# A nanobody against a Flavobacteriaceae HIT family protein

A glycine sits between two phenylalanines on a strand of this HIT family protein from Flavobacteriaceae, offering its backbone to a partner. Here that partner is a nanobody, numbered sequentially along its chain. Every structure and binding call below comes from computation, and none from measurement.

Target: MLQNCRRRQFFGFSNLNPNAKGHTLCIPKQEINKIFDINDDLYLGLMAFAKKIAIALEKSVPCKRIGMAVIGLEVPHAHVHLIPLNEMNEMRFENKVTLTPEEFLALVATIQGNL

Starting nanobody: QVQLAESGGGLVQPGGSLRLSCSASGGFFLGYVMGWYRQAPGKQRELVASIQELLGITTNYADSVKGRFTISRDNVEKRVYLEMNNLKPEDTAVYYCNALNLLDNYWGQGTQVTVSS

Predicted starting complex, target first:
Amino acid sequence: MLQNCRRRQFFGFSNLNPNAKGHTLCIPKQEINKIFDINDDLYLGLMAFAKKIAIALEKSVPCKRIGMAVIGLEVPHAHVHLIPLNEMNEMRFENKVTLTPEEFLALVATIQGNL
Amino acid sequence: QVQLAESGGGLVQPGGSLRLSCSASGGFFLGYVMGWYRQAPGKQRELVASIQELLGITTNYADSVKGRFTISRDNVEKRVYLEMNNLKPEDTAVYYCNALNLLDNYWGQGTQVTVSS
Repeated sequence: MLQNCRRRQFFGFSNLNPNAKGHTLCIPKQEINKIFDINDDLYLGLMAFAKKIAIALEKSVPCKRIGMAVIGLEVPHAHVHLIPLNEMNEMRFENKVTLTPEEFLALVATIQGNL
Repeated sequence: QVQLAESGGGLVQPGGSLRLSCSASGGFFLGYVMGWYRQAPGKQRELVASIQELLGITTNYADSVKGRFTISRDNVEKRVYLEMNNLKPEDTAVYYCNALNLLDNYWGQGTQVTVSS
């Protein structure tokens, strides 16, 4: 029950302009600019949701681990980055990879299947 | 729940133009990658174009439509558009609006586009 309530408060989606294959965003449905302005219950819920998505990501994308970052200077809506990592450069937002539309859709389907 | 409704399809001659519109209701519109797909008779449904806006505007297009089609979205009116220029007979299909994230995958009922002389 509590898990279902937190799931309804958040979105997870794959980034169309990713740092690495599987770069994923987790966001609260509530529009709050700064991550640390979120009330404690919603903040803890967001982190738990992001962990659940990260577990699915690790099953879905070959990687050494899933990196996590919250930045938020360029987008005025709090969000958590989850990035499959093999090298530190994948945490640098200047580095992008391209997926074809077919690769993107297949990736989303794989992640959905592991949720 | 998100409900999607397409409009703007029709019959057009080769070289002509159409603008498809998709209205979205319900849900958090920015939380989706919005897309246009098409399905021609006897073929599988294929991605035409997609757009994601949370991290700035990112678009993606099938090779067959690059330079001719443009996807856009209006987050205030919760609409997605497909501007189709220089239409060819091979563009004939039912066009579907789609809203996708890791939890949800919603489809409209489709709008017919027919390109013939």

Mutations are always in the nanobody. Each mutant is made from, and compared with, the best design so far, called the parent sequence.

## The CDR3 tip and its flanks

Leucine 103 to threonine alters a CDR3 residue that rests on the target's Phe49. The bottom line is that predicted binding is unaffected, and the parent stays. Thr103 only grazes the target's Gln112 and Leu115, while the binder's Leu102 gains a contact with target Ile53, which may offset the loss.

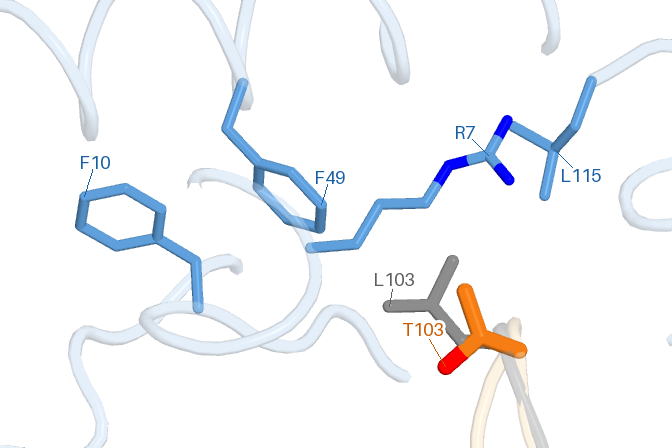
Leucine 103 to threonine near target Phe49 and Leu115, with the old side chain gray, the new one orange and target residues blue. In every panel, a dashed line is a polar contact in that particular model; the text follows the consensus of the predictions, so the two can differ.

The next mutant pairs leucine 103 to aspartate with aspartate 104 to glutamate. Leu103 lies against target Phe49, and Asp104 brushes target Phe11 and Gln112. If both are introduced, the prediction is severe impairment, with no reliable pose. A carboxylate beside the Phe49 ring is a plausible cause, but the two mutations are not separated.

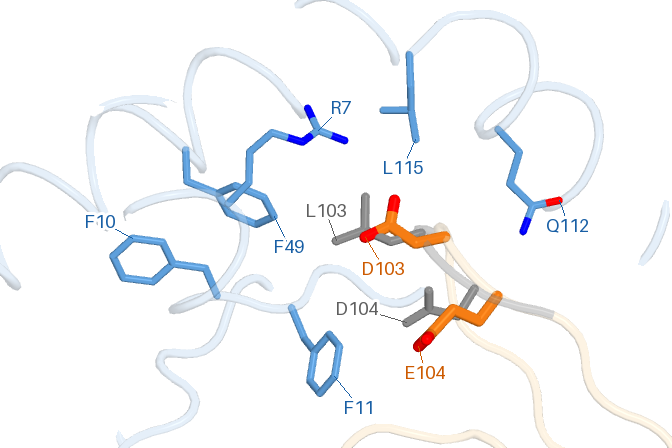
Leucine 103 to aspartate and aspartate 104 to glutamate, with target Phe11, Phe49 and Gln112.

Leucine 55 to valine comes with leucine 100 to glutamate. In CDR2, Leu55 meets the target's Leu25, Val75 and His79; in CDR3, Leu100 meets its Val108. This variant is predicted to be an impaired binder and is dropped. Val55 reaches only Leu25, and Glu100 skims target Val108 and Gln112. Both positions lose packing, so either could be responsible.

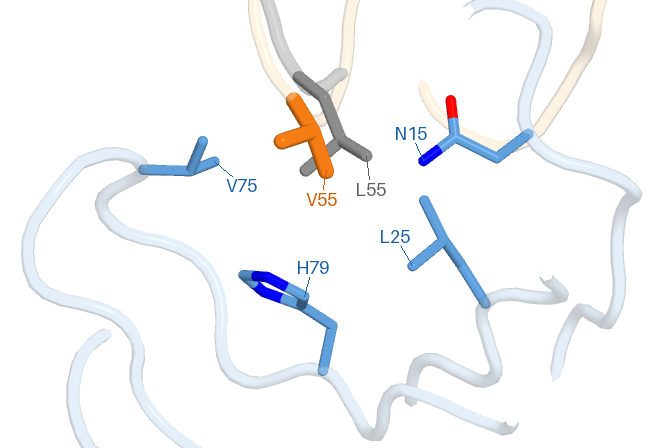
Leucine 55 to valine, with target Leu25, Val75 and His79.

Leucine 102 to lysine changes the CDR3 residue that forms a backbone-to-backbone hydrogen bond with target Gly12, the strand glycine. Leu102 also packs against that glycine and the target's Phe13, Val108 and Ile111. Relative to the parent sequence, the mutant is predicted to bind far worse. No dependable pose emerges, probably because this nonpolar pocket cannot compensate a charged amine for the water it must shed.

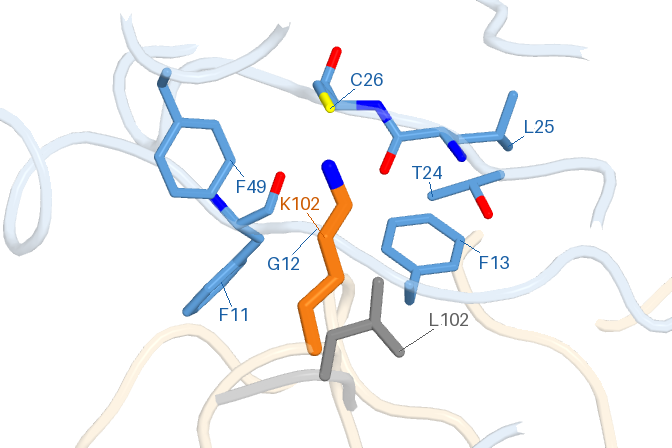
Leucine 102 to lysine, overlaid on the parent's pose, with target Gly12, Phe13 and Phe49.

## Around the strands and the helix

Leucine 54 to methionine concerns a CDR2 residue lying among the target's Phe13, Ile27, Val75 and His77. The net result is unchanged predicted binding, so leucine stays. Met54 keeps all these partners and adds target Leu25, while the binder's Leu55 loses target Val75. One flexible nonpolar chain seems to serve as well as another.

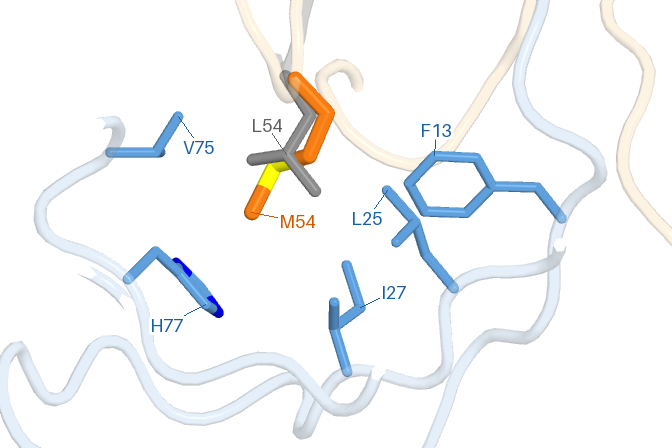
Leucine 54 to methionine, with target Phe13, Leu25, Ile27, Val75 and His77.

Leucine 100 to phenylalanine enlarges the side chain facing the target's helical Val108. With the ring in place, binding is expected to suffer. Phe100 touches more of the helix, at target Phe104, Leu105 and Val108, yet the binder's Phe28 loses target Ile27. The extra bulk may shift the nanobody, though the contacts do not settle this.

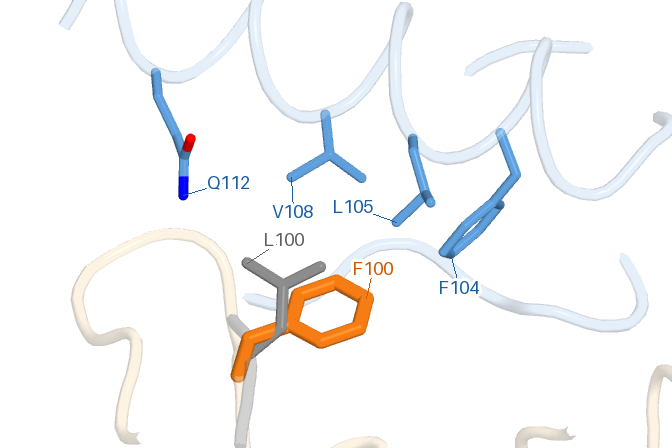
Leucine 100 to phenylalanine, with target Phe104, Leu105 and Val108.

Aspartate 104 to tyrosine replaces a residue that only brushes target Phe11 and Gln112. The variant is modelled as an equivalent binder and is not kept. Tyr104 makes the same glancing contacts, suggesting that the position is too peripheral for a ring to help.

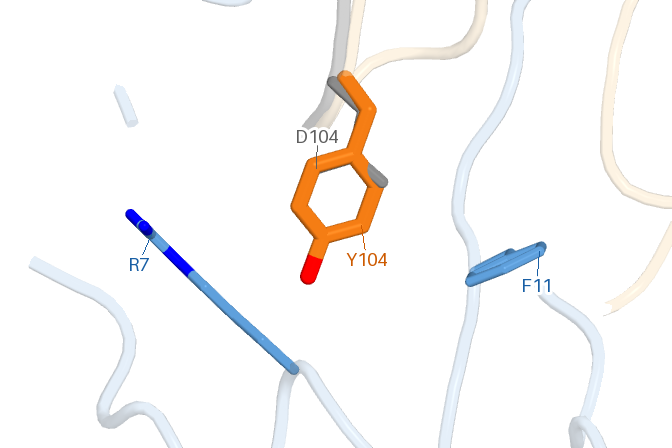
Aspartate 104 to tyrosine, with target Arg7 and Phe11.

Leucine 102 to asparagine puts a neutral amide of similar size into the pocket formed by target Gly12, Phe13, Val108 and Ile111. Against the parent, its predicted binding is far worse, and no trustworthy pose is found. Charge thus appears not to be the whole difficulty with lysine, since an uncharged polar group also fares badly.

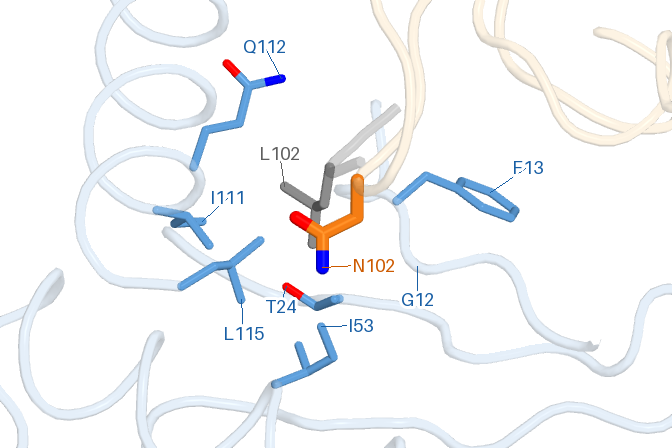
Leucine 102 to asparagine, overlaid on the parent's pose, with target Gly12, Phe13 and Ile111.

## The Leu16 loop

Glutamine 52 to isoleucine changes a CDR2 residue that hydrogen-bonds to the backbone of target Ser14 and Leu16 and packs against target Phe13, Asn15 and Leu16. The upshot is poorer predicted binding. Ile52 retains Phe13 and Leu16, but its side chain cannot form hydrogen bonds. The binder's Phe28, Tyr32 and Leu54 each lose a contact, while its Leu55 gains one, so the amide probably helps position the wider interface.

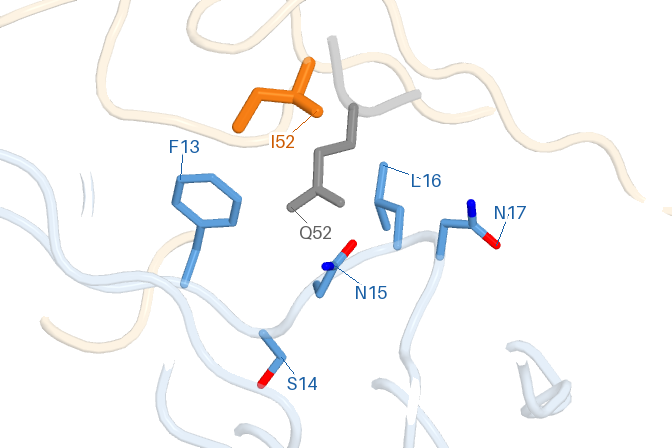
Glutamine 52 to isoleucine, with target Phe13, Ser14, Asn15 and Leu16.

Serine 50 to leucine enlarges a CDR2 residue that scarcely reaches target Leu16. If leucine is introduced, the forecast is improved binding, and this mutant becomes the parent sequence. Leu50 spans the target's Leu16, Pro101 and Phe104, apparently filling a nonpolar gap between loop and helix. The binder's Val33 trades target Leu16 for Phe104, and its Leu47 gains target Leu105.

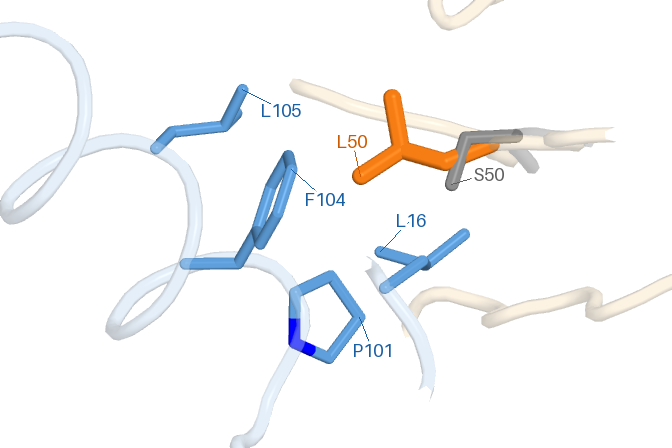
Serine 50 to leucine, with target Leu16, Pro101, Phe104 and Leu105.

## The Phe11 strand and its surroundings

Glycine 31 to alanine adds a methyl group in CDR1, where the glycine lightly touches target Phe11, Phe13 and Ile27. This variant is predicted to be an improved binder and is carried forward. Ala31 packs on Phe11. The binder's Leu103 now reaches target Arg8, its Asp104 forms a salt bridge with that arginine, and its Phe28 moves from target Glu31 to Lys29. Meanwhile, binder Tyr32 loses target Phe11 and binder Leu102 loses target Val108. The gain may reflect this resettling as much as the methyl itself.

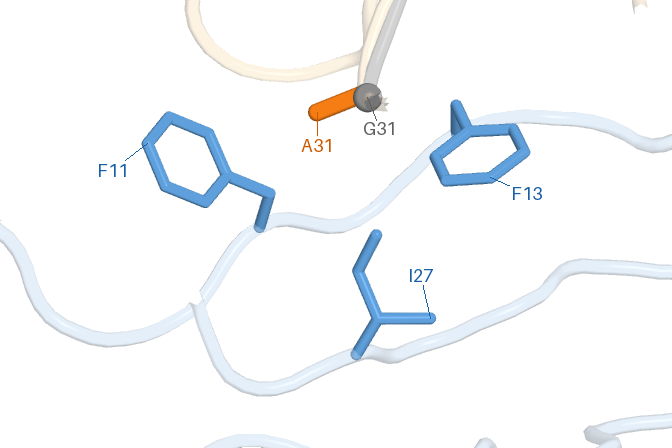
Glycine 31 to alanine, with target Phe11, Phe13 and Ile27.

Leucine 102 to arginine is tested in this new parent, where the leucine still hydrogen-bonds to target Gly12 and lies against target Phe13 and Ile111. By comparison, the mutant is expected to bind far worse, and it has no credible pose. As with lysine and asparagine, the likely problem is a polar group in a hydrocarbon pocket.

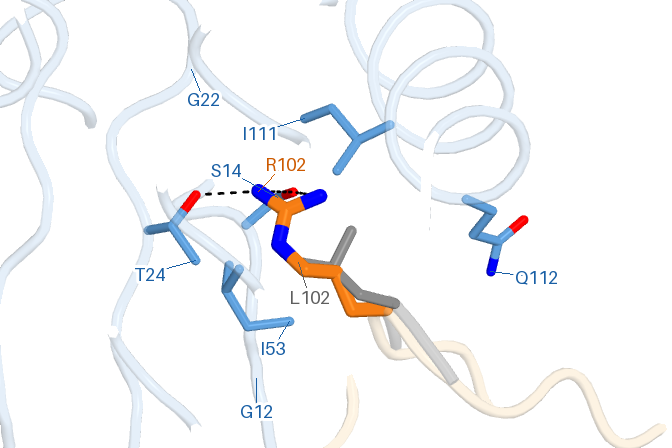
Leucine 102 to arginine, with target Gly12, Ile53 and Ile111.

Phenylalanine 28 to tryptophan expands a CDR1 ring that touches the target's Phe11, Ile27, Lys29 and His77. On balance, predicted binding is poorer. Trp28 gains a hydrogen bond to target Glu31 but gives up Lys29, and the binder's Leu55 loses target His79. The new bond apparently does not pay for accommodating the larger ring.

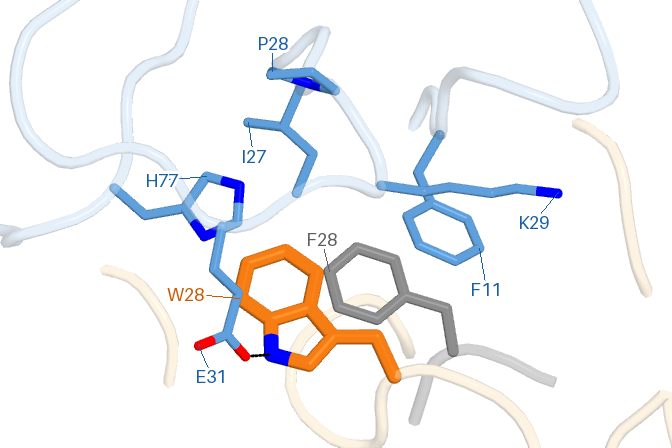
Phenylalanine 28 to tryptophan, with target Phe11, Ile27, Lys29, Glu31 and His77.

Valine 33 to leucine lengthens a CDR1 side chain resting on target Phe104. If this mutation is made, no change in binding is predicted, and valine stays. Leu33 keeps Phe104 while the binder's Leu50 loses it, as though the two compete for the same surface.

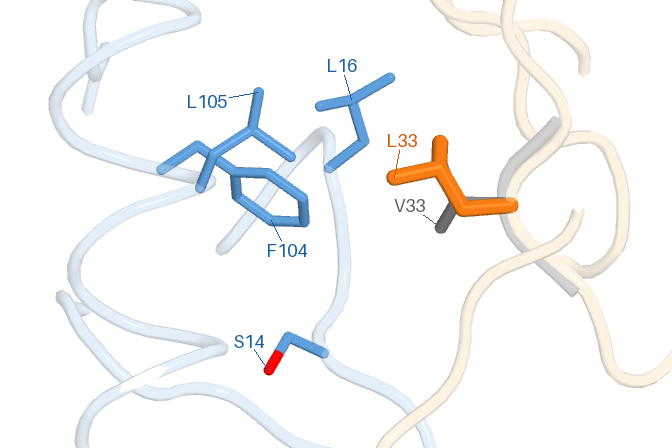
Valine 33 to leucine, with target Leu16, Phe104 and Leu105.

Leucine 103 to isoleucine moves the branch point of a side chain that now contacts target Arg8 and Phe49. The variant is modelled as an impaired binder. Ile103 merely grazes target Gly12 and Leu115, and the binder's Phe28 loses target Lys29. Threonine, also branched near the backbone, was tolerated earlier, so shape alone is an incomplete explanation; this parent may depend more on the leucine's reach.

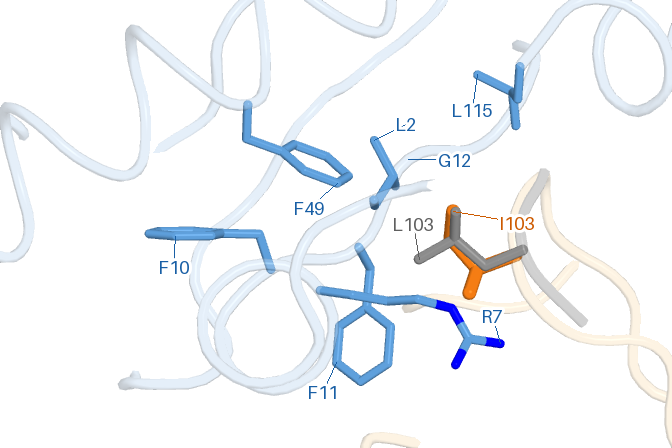
Leucine 103 to isoleucine, with target Gly12, Phe49 and Leu115.

## The rim and the loop-to-helix junction

Tyrosine 106 to methionine alters a CDR3 residue with no lasting target contact. Relative to the parent, the mutant is predicted to bind about the same and is not adopted. Met106 likewise finds no steady partner, and a new contact between binder Gln1 and target Cys5 brings no evident benefit.

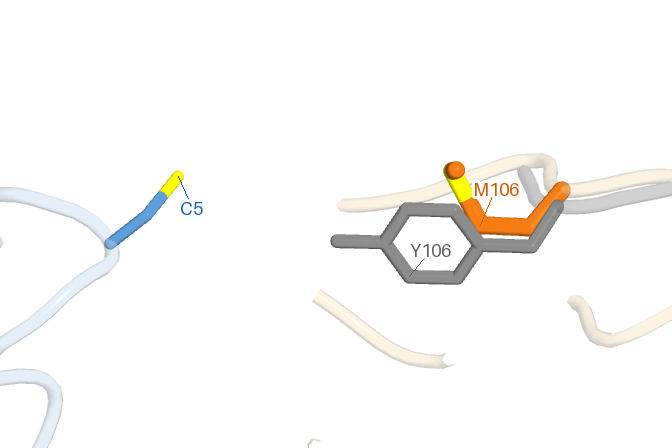
Tyrosine 106 to methionine, with target Cys5.

Leucine 50 to serine restores the starting residue where leucine now touches the target's Leu16, Pro101, Phe104 and Leu105. The bottom line is poorer predicted binding, so leucine remains. Ser50 hardly reaches Leu16, and binder Leu47 loses target Leu105, although binder Leu102 regains target Val108. The reversal supports the inference that filling this gap matters.

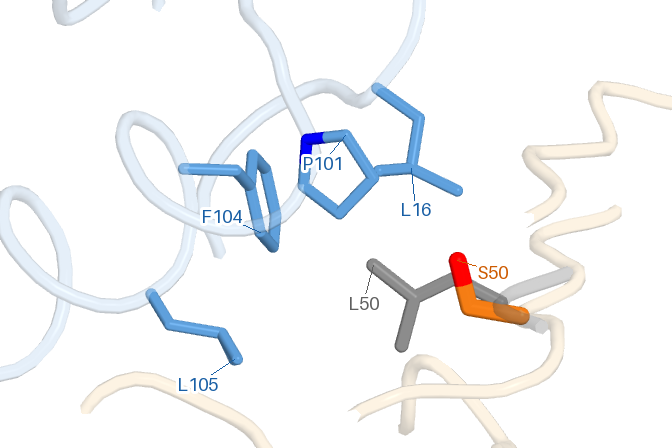
Leucine 50 to serine, with target Leu16, Pro101, Phe104 and Leu105.

## CDR1 and the His77 loop

Leucine 30 to phenylalanine is combined with alanine 31 to glycine. Leu30 only skims target Phe13 and His77, while Ala31 packs on target Phe11. If both are introduced, binding is predicted to improve, and the mutant becomes the parent. Phe30 lies against target Val75 and His77, and Gly31 just brushes Phe13. The binder's Phe28 exchanges target Ile27 and Lys29 for Phe13 and Glu31, its Tyr32 recovers target Phe11, and its Leu50 loses target Phe104. The new ring plausibly covers the loop better, but this comparison cannot separate it from the room and flexibility that glycine provides.

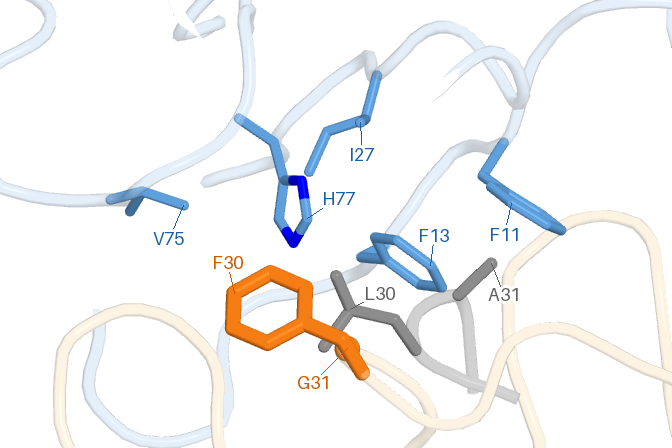
Leucine 30 to phenylalanine and alanine 31 to glycine, with target Phe11, Phe13, Val75 and His77.

## The whole interface

That last mutant is the best design overall. It differs from the start only by leucine 30 to phenylalanine and serine 50 to leucine, has a confidently modelled interface, and is predicted to bind far better.

Final nanobody: QVQLAESGGGLVQPGGSLRLSCSASGGFFFGYVMGWYRQAPGKQRELVALIQELLGITTNYADSVKGRFTISRDNVEKRVYLEMNNLKPEDTAVYYCNALNLLDNYWGQGTQVTVSS

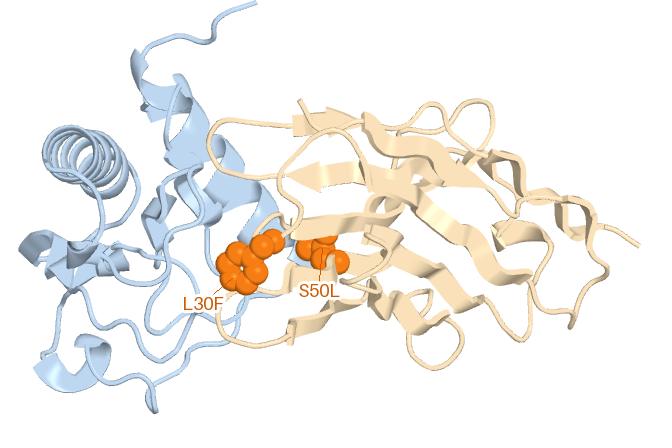
The final complex, with the target pale blue, the nanobody pale orange and the side chains that differ from the start as orange spheres.

The predictions favor nonpolar side chains of suitable size around a few backbone hydrogen bonds. Binder Leu102 is central, pairing with target Gly12 and packing near target Ile53 and Ile111. Binder Gln52 supplies an amide for the backbone of target Ser14 and Leu16, and binder Leu50 bridges that loop to the helix at target Pro101 and Leu105. In CDR1, the favored design has phenylalanines at 28 and 30, covering the target's Phe11, Phe13, Val75 and His77, with glycine at 31. Leucine remains the preferred choice at binder positions 55, 100 and 103, though the evidence at 55 comes only from a double mutant.

The models tolerate similar nonpolar residues at binder positions 33 and 54, and the substitutions tried singly at 104 and 106 make little difference. They disfavor polar or charged side chains at 102 above all, along with an acidic pair at 103 and 104, isoleucine at 52 or 103, serine at 50, and added ring bulk at 28 or 100.